The target is 7,8-dihydroneopterin aldolase from an unclassified Synechococcus.

Target sequence: MSQTRLVLRGLSFHAHHGYRPEEALLGARFVVDVELQLALVPQEDDLAHTVDYAQVYEAVREEVTQQRYRLIETLADRIAERLWQSYPQVEALTVRVHKPQAPLPGLFDDVYVEIVRHRSSNS

Starting antibody Fv: VH: QVQLVQSGAEVKKPGSSVKVSCKASGYSFARYFIHWVRQAPGQGLEWMGEIIAKFGRIDYNQRFKGRVTITADESTSTAYMELSSLRSEDTAVYYCARGDPLRREALDIWGQGTLVTVSS VL: DIVMTQTPLSLSVTPGQPASISCRSSQSVQIDGIYTYLHWYLQKPGQSPQLLIYEASKRFSGVPDRFSGSGSGTDFTLKISRVEAEDVGVYYCMQSFSPLPTFGQGTKLEIK

This is the structural model for those sequences.
Amino acid sequence: MSQTRLVLRGLSFHAHHGYRPEEALLGARFVVDVELQLALVPQEDDLAHTVDYAQVYEAVREEVTQQRYRLIETLADRIAERLWQSYPQVEALTVRVHKPQAPLPGLFDDVYVEIVRHRSSNS
Amino acid sequence: QVQLVQSGAEVKKPGSSVKVSCKASGYSFARYFIHWVRQAPGQGLEWMGEIIAKFGRIDYNQRFKGRVTITADESTSTAYMELSSLRSEDTAVYYCARGDPLRREALDIWGQGTLVTVSS
Amino acid sequence: DIVMTQTPLSLSVTPGQPASISCRSSQSVQIDGIYTYLHWYLQKPGQSPQLLIYEASKRFSGVPDRFSGSGSGTDFTLKISRVEAEDVGVYYCMQSFSPLPTFGQGTKLEIK
Repeated sequence: MSQTRLVLRGLSFHAHHGYRPEEALLGARFVVDVELQLALVPQEDDLAHTVDYAQVYEAVREEVTQQRYRLIETLADRIAERLWQSYPQVEALTVRVHKPQAPLPGLFDDVYVEIVRHRSSNS
Repeated sequence: QVQLVQSGAEVKKPGSSVKVSCKASGYSFARYFIHWVRQAPGQGLEWMGEIIAKFGRIDYNQRFKGRVTITADESTSTAYMELSSLRSEDTAVYYCARGDPLRREALDIWGQGTLVTVSS
Repeated sequence: DIVMTQTPLSLSVTPGQPASISCRSSQSVQIDGIYTYLHWYLQKPGQSPQLLIYEASKRFSGVPDRFSGSGSGTDFTLKISRVEAEDVGVYYCMQSFSPLPTFGQGTKLEIK
């Protein structure tokens, strides 16, 4: 019933995501949160169950800064998919992609997309 | 193998509607845009619209907005394009194609095409 | 709308000789000078279009290395170093830069 959760919060990047080319040309700040939920800690040495923070950060950085997507939903889904495939020991993940400079009229604090994934009992 | 398989050719009268299907297999259908492109006889390619099932986003060429309806059924991995109020100039081959977000939305997989003939 | 203009519209080539097709866009199809939204397709007789080159210069999987693409901004070129009989068809450039993707008029390549 208890679970270990690895969280990388507030990973900030400059990138060029956006549906309209006009908004994407200058680039904007994007912020990513990643939450990985692991199974109960096994009795043995759990190096095979450990998730390396630096590798997670680098995977996120590569997806955000070395790719360009029209939709932040796609960016979030691609980050989630890459982490999901890389870490089969993860039972659930949450990826949030924030675009605080979204081109909306008015004042607001934030706009983000959240992707949540869970493994099935048969996965 | 990754493929898109379209419904068969149709002959229609002016003023009627046609609905073309595009069934995807071999990949995660809902994560990719499906684009619709048509080609009149002896003519070039004309983009009609796109859909991504996972996020429910649909975009149309303004030229067809009001006559074209694009939908998807994630449970059957099938996209649909319906064109209403058919005219003789709508006679064309209609293609579906998958956009690849890793390749700047290049259309990497194409269906076989569906001939729609509009005649009295 | 971004207008894509291909030249020539028709090309007749002796087998083994090179061919070159130009595509010009009415405005830049690049973001940050590095993200290029220009692609090339071949439609062989009686077939669906197939992707040849994506992002101006990158060969799609299975495309022979005699096909190459170059260019930036508004000016792009597809080259075939040695034309073969199987290269016959209509070549299209396409931009995916804007919310309204558009194609060039097509260039018909024939063997003479």

All structures and changes in binding described here come from computation, not measurement.

The first variant combines K to L at position H:54, R to Q at position H:104 and Y to F at position L:35, and ranks about level with the starting design. (H: and L: mark the heavy and light chains, each numbered sequentially; target residues have no prefix.) The edits remove a salt bridge to D77 and hydrogen bonds to Q67 and the T65 backbone, respectively. These polar links appear dispensable as a set, but the starting design remains the parent sequence.

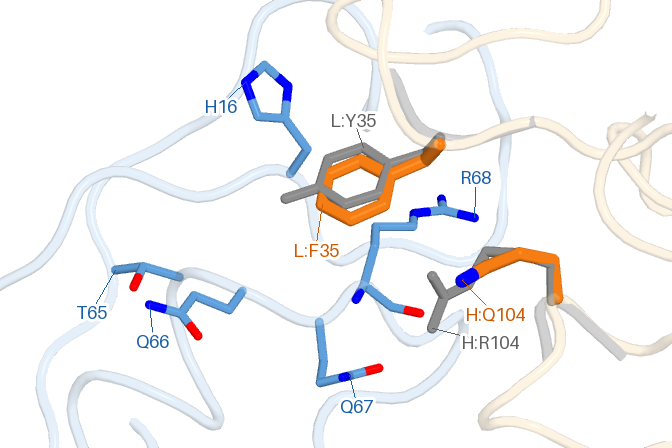
Y to F at L:35 and R to Q at H:104 near T65, Q67 and R68, with old side chains gray, new ones orange and target residues blue. Dashes in these pictures mark polar contacts in a single prediction; the text follows the consensus of the predictions, so the two can differ.

L to R at position H:102 is predicted to improve binding. In this CDR-H3 position, leucine only rests against Y69. Arginine hydrogen-bonds to Y69, lies along Q67 and forms a salt bridge with E63, so its reach and charge probably account for the gain. This variant becomes the parent sequence.

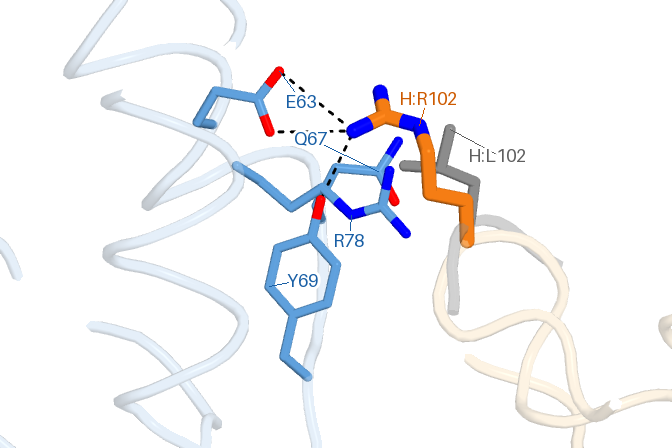
L to R at H:102, with E63, Q67 and Y69.

Together, F to R at position H:55, D to F at position L:32 and P to L at position L:99 rank far lower. In the parent sequence, H:F55 sits against E73 and T74, L:D32 against H16, and L:P99 against Y19 and P21. The variant cannot be placed reliably on the target, so no new contacts are available to explain the drop. The edits are discarded.

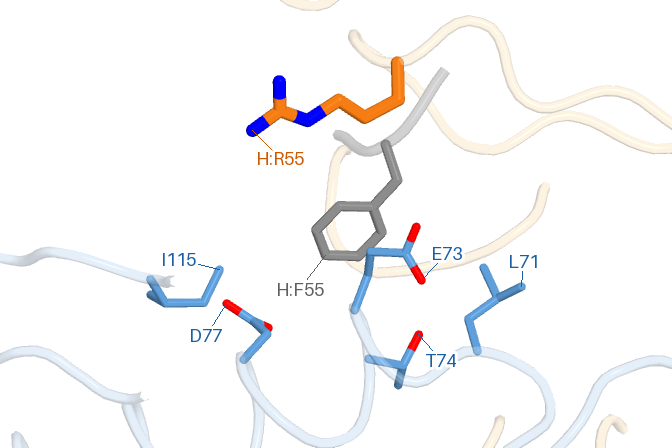
F to R at H:55, overlaid on the parent sequence's pose beside E73, T74 and D77.

Combining R to T at position H:104, Y to F at position L:35 and P to L at position L:99 leaves predicted binding essentially unchanged. Threonine gives up hydrogen bonds to Q67 and the R68 backbone, while phenylalanine extends its contact from R68 to Q66 and Q67. Leucine covers Y19 and P21 as proline does, suggesting that it did not cause the previous drop by itself. None is kept.

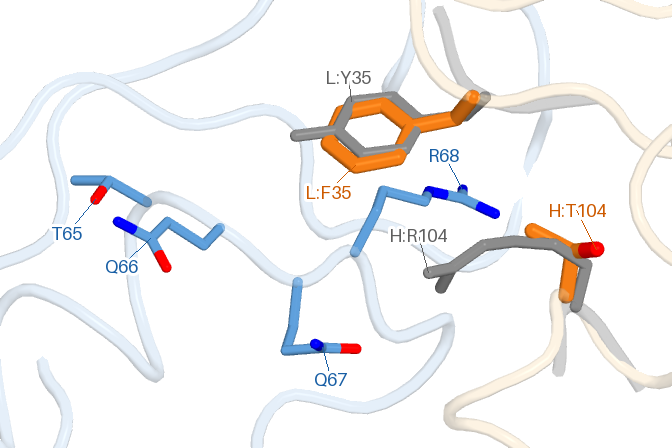
Y to F at L:35 and R to T at H:104, with Q66, Q67 and R68.

F to W at position H:55, paired with Y to T at position L:35, is predicted to destabilize the complex. Tryptophan keeps E73 but trades T74 for D77. The short threonine loses R68, and nearby L:I31 and L:D32 let go of R68 and H16, respectively. A ring at L:35 may help seat CDR-L1, though either edit could be responsible. The parent sequence stands.

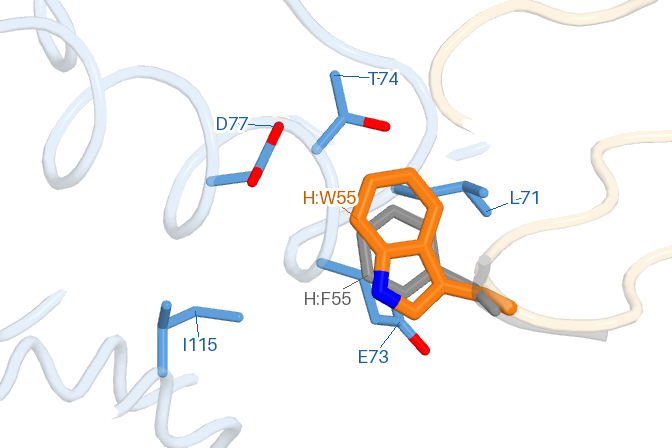
F to W at H:55, with E73, T74 and D77.

A variant with Y to W at position H:32, F to D at position H:33 and Q to Y at position L:30 ranks far lower and is dropped. H:Y32 and L:Q30 only graze R78 and L25, whereas H:F33 lies against R70 and L71. Replacing that ring with a small, charged group is a plausible cause, but the variant yields no dependable model of the complex, and the edits are not tested separately.

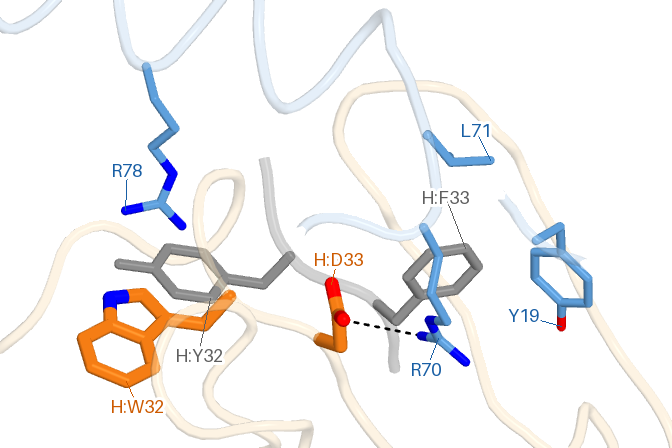
F to D at H:33 and Y to W at H:32, with Y19, R70, L71 and R78.

On its own, Y to F at position L:35 ranks about the same as the parent sequence. The ring retains R68 and adds Q66 and Q67, yet the broader contact brings no clear benefit. The hydroxyl seems to matter little, and tyrosine stays.

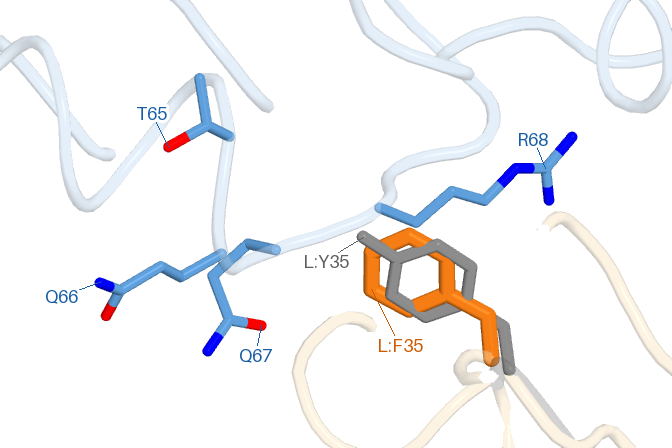
Y to F at L:35, with T65, Q66, Q67 and R68.

A to G at position H:30 and R to Q at position H:104 together rank higher. Neither residue at H:30 makes lasting contact with the target, and glutamine exchanges the hydrogen bonds to Q67 and the R68 backbone for a light touch on R68. The contacts do not explain this gain, and the same glutamine appears in the neutral first variant, so neither edit can take the credit alone. Both enter the parent sequence.

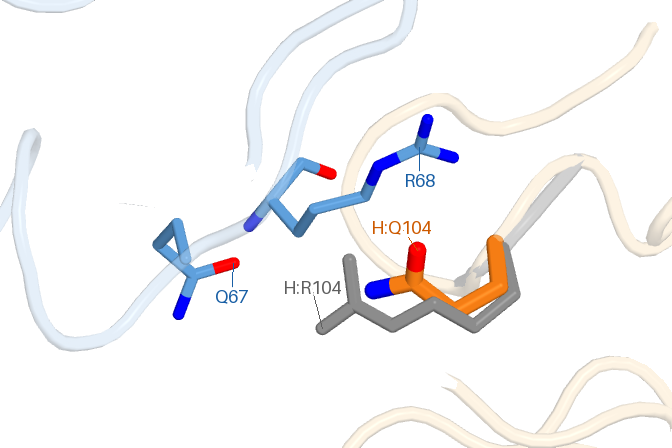
R to Q at H:104, with Q67 and R68.

S to D at position L:98 makes little difference to the ranking. Serine and aspartate both merely brush P21, which offers no partner for a charge. Elsewhere, H:R102 gains packing against Y69, but the edit is not carried forward.

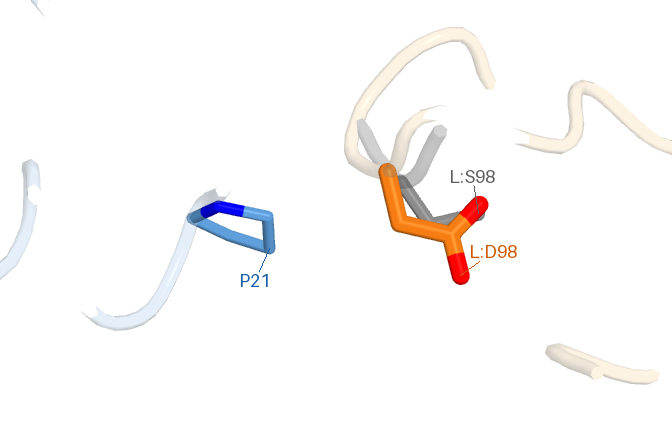
S to D at L:98, with P21.

The combination of P to I at position H:101, E to D at position H:105 and D to Y at position L:32 is predicted to impair binding. Isoleucine keeps T74 but loses Y69. Aspartate, a methylene shorter than glutamate, preserves the salt bridge to R70 without the accompanying packing. Position L:32 loses H16, and L:I31 loses R68. Sparser packing may explain the decline, and all three edits are set aside.

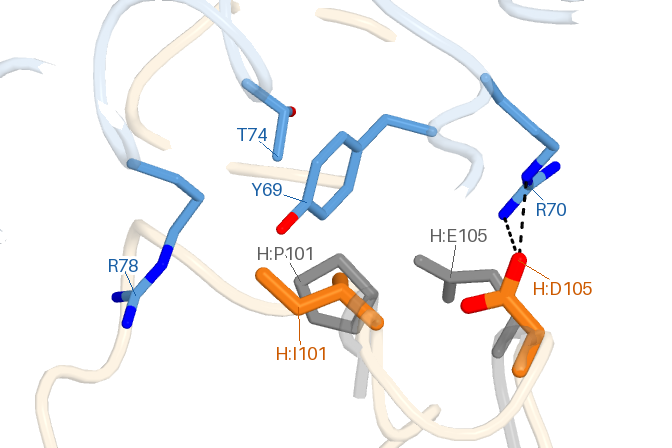
P to I at H:101 and E to D at H:105, with Y69, R70 and T74.

P to D at position H:101, I to L at position L:34 and Y to F at position L:37 are jointly predicted to stabilize the complex. Aspartate gives up T74 but stays against Y69 and adds a salt bridge to R78. Leucine reaches H16, where isoleucine has no stable contact. Phenylalanine still lies against R68, without tyrosine's hydrogen bond.

Elsewhere, L:I31 loses R68, L:D32 loses H16, and L:Y35 loses a hydrogen bond to the T65 backbone. The new charge pair and leucine contact may outweigh these losses, although no variant isolates either. All three edits join the parent sequence.

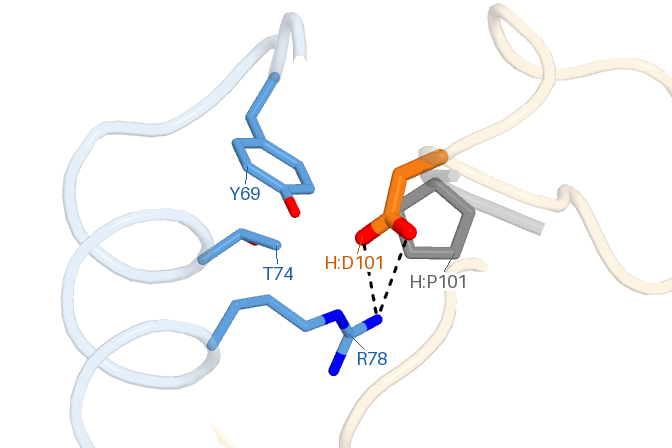
P to D at H:101, with Y69, T74 and R78.

In this new background, S to D at position L:98 again leaves the ranking about where it is. Either side chain only skims P21, as expected for a position on the rim of the interface. Serine is retained.

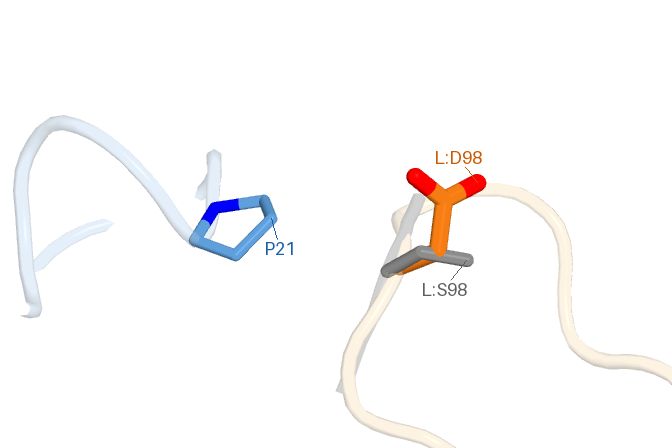
S to D at L:98, beside P21.

With F to L at position H:55 and R to K at position H:57, the design ranks far lower. Phenylalanine spans E73, T74 and D77 on a target helix, while leucine reaches only E73. Lysine keeps arginine's contact with L71 and adds Y19. Loss of the broad, flat ring is the likelier cause, though the lysine may contribute. Both edits look conservative by side-chain class, yet the pair is rejected.

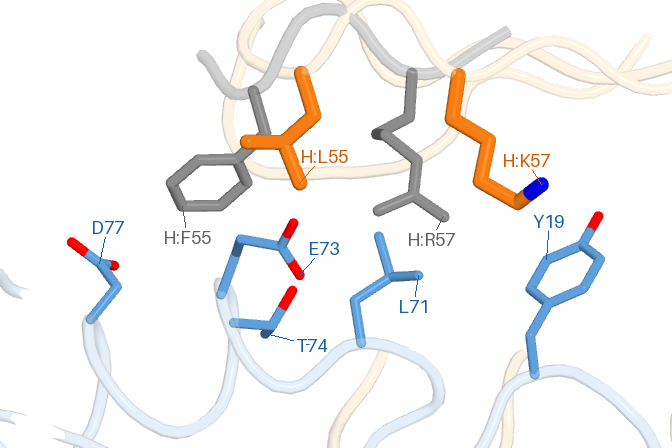
F to L at H:55 and R to K at H:57, with Y19, L71, E73, T74 and D77.

Y to F at position L:35, tried on the current parent sequence, is predicted to have little effect on binding. The ring again adds Q66 and Q67 to its R68 contact. H:R31 is no longer close to the like-charged R117, while H:R57 loses L71. These shifts may be minor or may cancel, and the edit is not adopted.

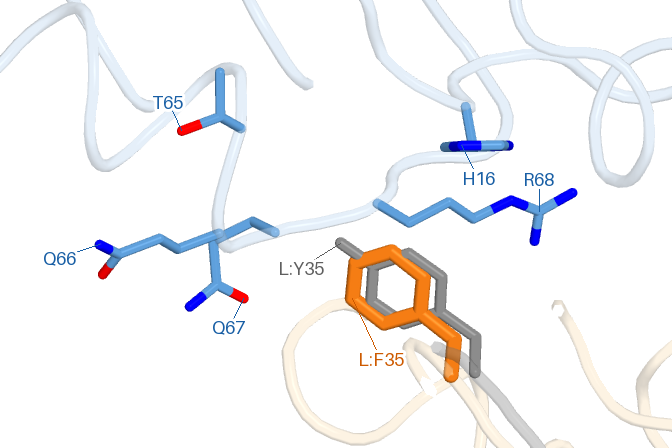
Y to F at L:35, with H16, Q66, Q67 and R68.

R to L at position H:102, together with I to V at position L:31, ranks about level with the parent sequence. Leucine rests against Q67 and Y69 but lacks the E63 salt bridge and Y69 hydrogen bond. Valine keeps A24 and L25 and loses H16, which L:Y35 picks up, while H:R57 loses L71. Arginine's earlier advantage may therefore depend on its surroundings, or the valine may offset its removal. Neither edit is kept.

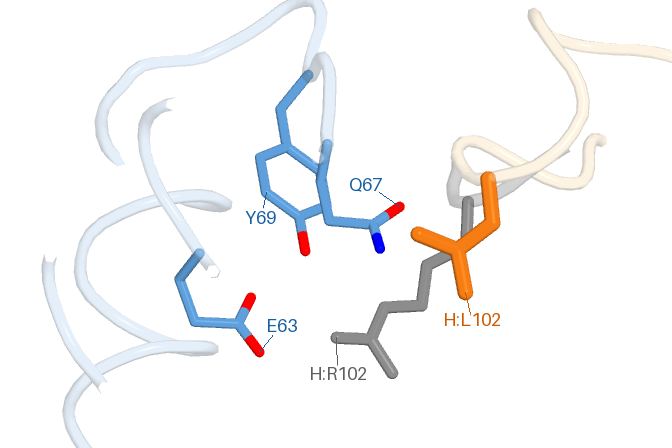
R to L at H:102, with E63, Q67 and Y69.

The best design overall carries A to G at position H:30, P to D at position H:101, L to R at position H:102, R to Q at position H:104, I to L at position L:34 and Y to F at position L:37. It ranks far higher than the starting design, and its interface is modelled with confidence.

Final design: VH: QVQLVQSGAEVKKPGSSVKVSCKASGYSFGRYFIHWVRQAPGQGLEWMGEIIAKFGRIDYNQRFKGRVTITADESTSTAYMELSSLRSEDTAVYYCARGDDRRQEALDIWGQGTLVTVSS VL: DIVMTQTPLSLSVTPGQPASISCRSSQSVQIDGLYTFLHWYLQKPGQSPQLLIYEASKRFSGVPDRFSGSGSGTDFTLKISRVEAEDVGVYYCMQSFSPLPTFGQGTKLEIK

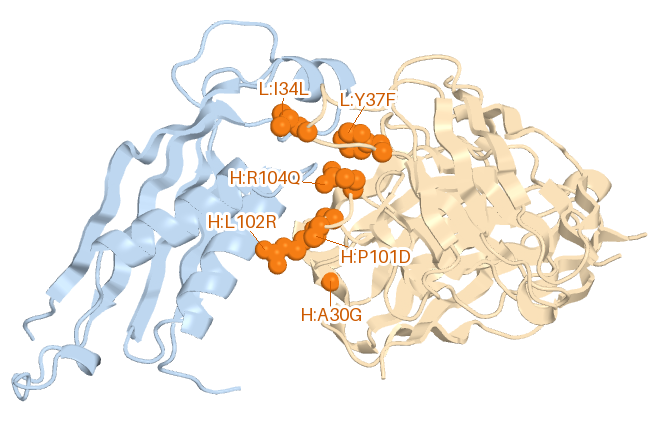
The whole final complex, with the target pale blue, the binder pale orange and side chains that differ from the start as orange spheres.

Against this target, the predictions favor aromatic packing surrounded by complementary charges. Phenylalanine suits H:55, across E73, T74 and D77, and H:33, against R70 and L71. Acidic H:E50 and H:E105 pair with R70, and H:D101 with R78. Basic H:R31 meets D77 and E81, while H:R102 reaches E63, with a benefit that may depend on context. H:E50 and H:D59 also hydrogen-bond to Y19.

On the light chain, the favored design places rings at L:35 and L:37 against R68, apparently with little need for hydroxyls. Nonpolar side chains at L:31, L:34, L:97 and L:99 cover the patch formed by H16, Y19, P21, A24 and L25. Positions H:104 and L:98 tolerate the polar replacements tried.

The predictions argue against replacing H:F55 or H:F33, removing the ring at L:35, or giving up packing on Y69 and R70. Each of these cautions comes from combined edits, so the contribution of any one position remains an inference.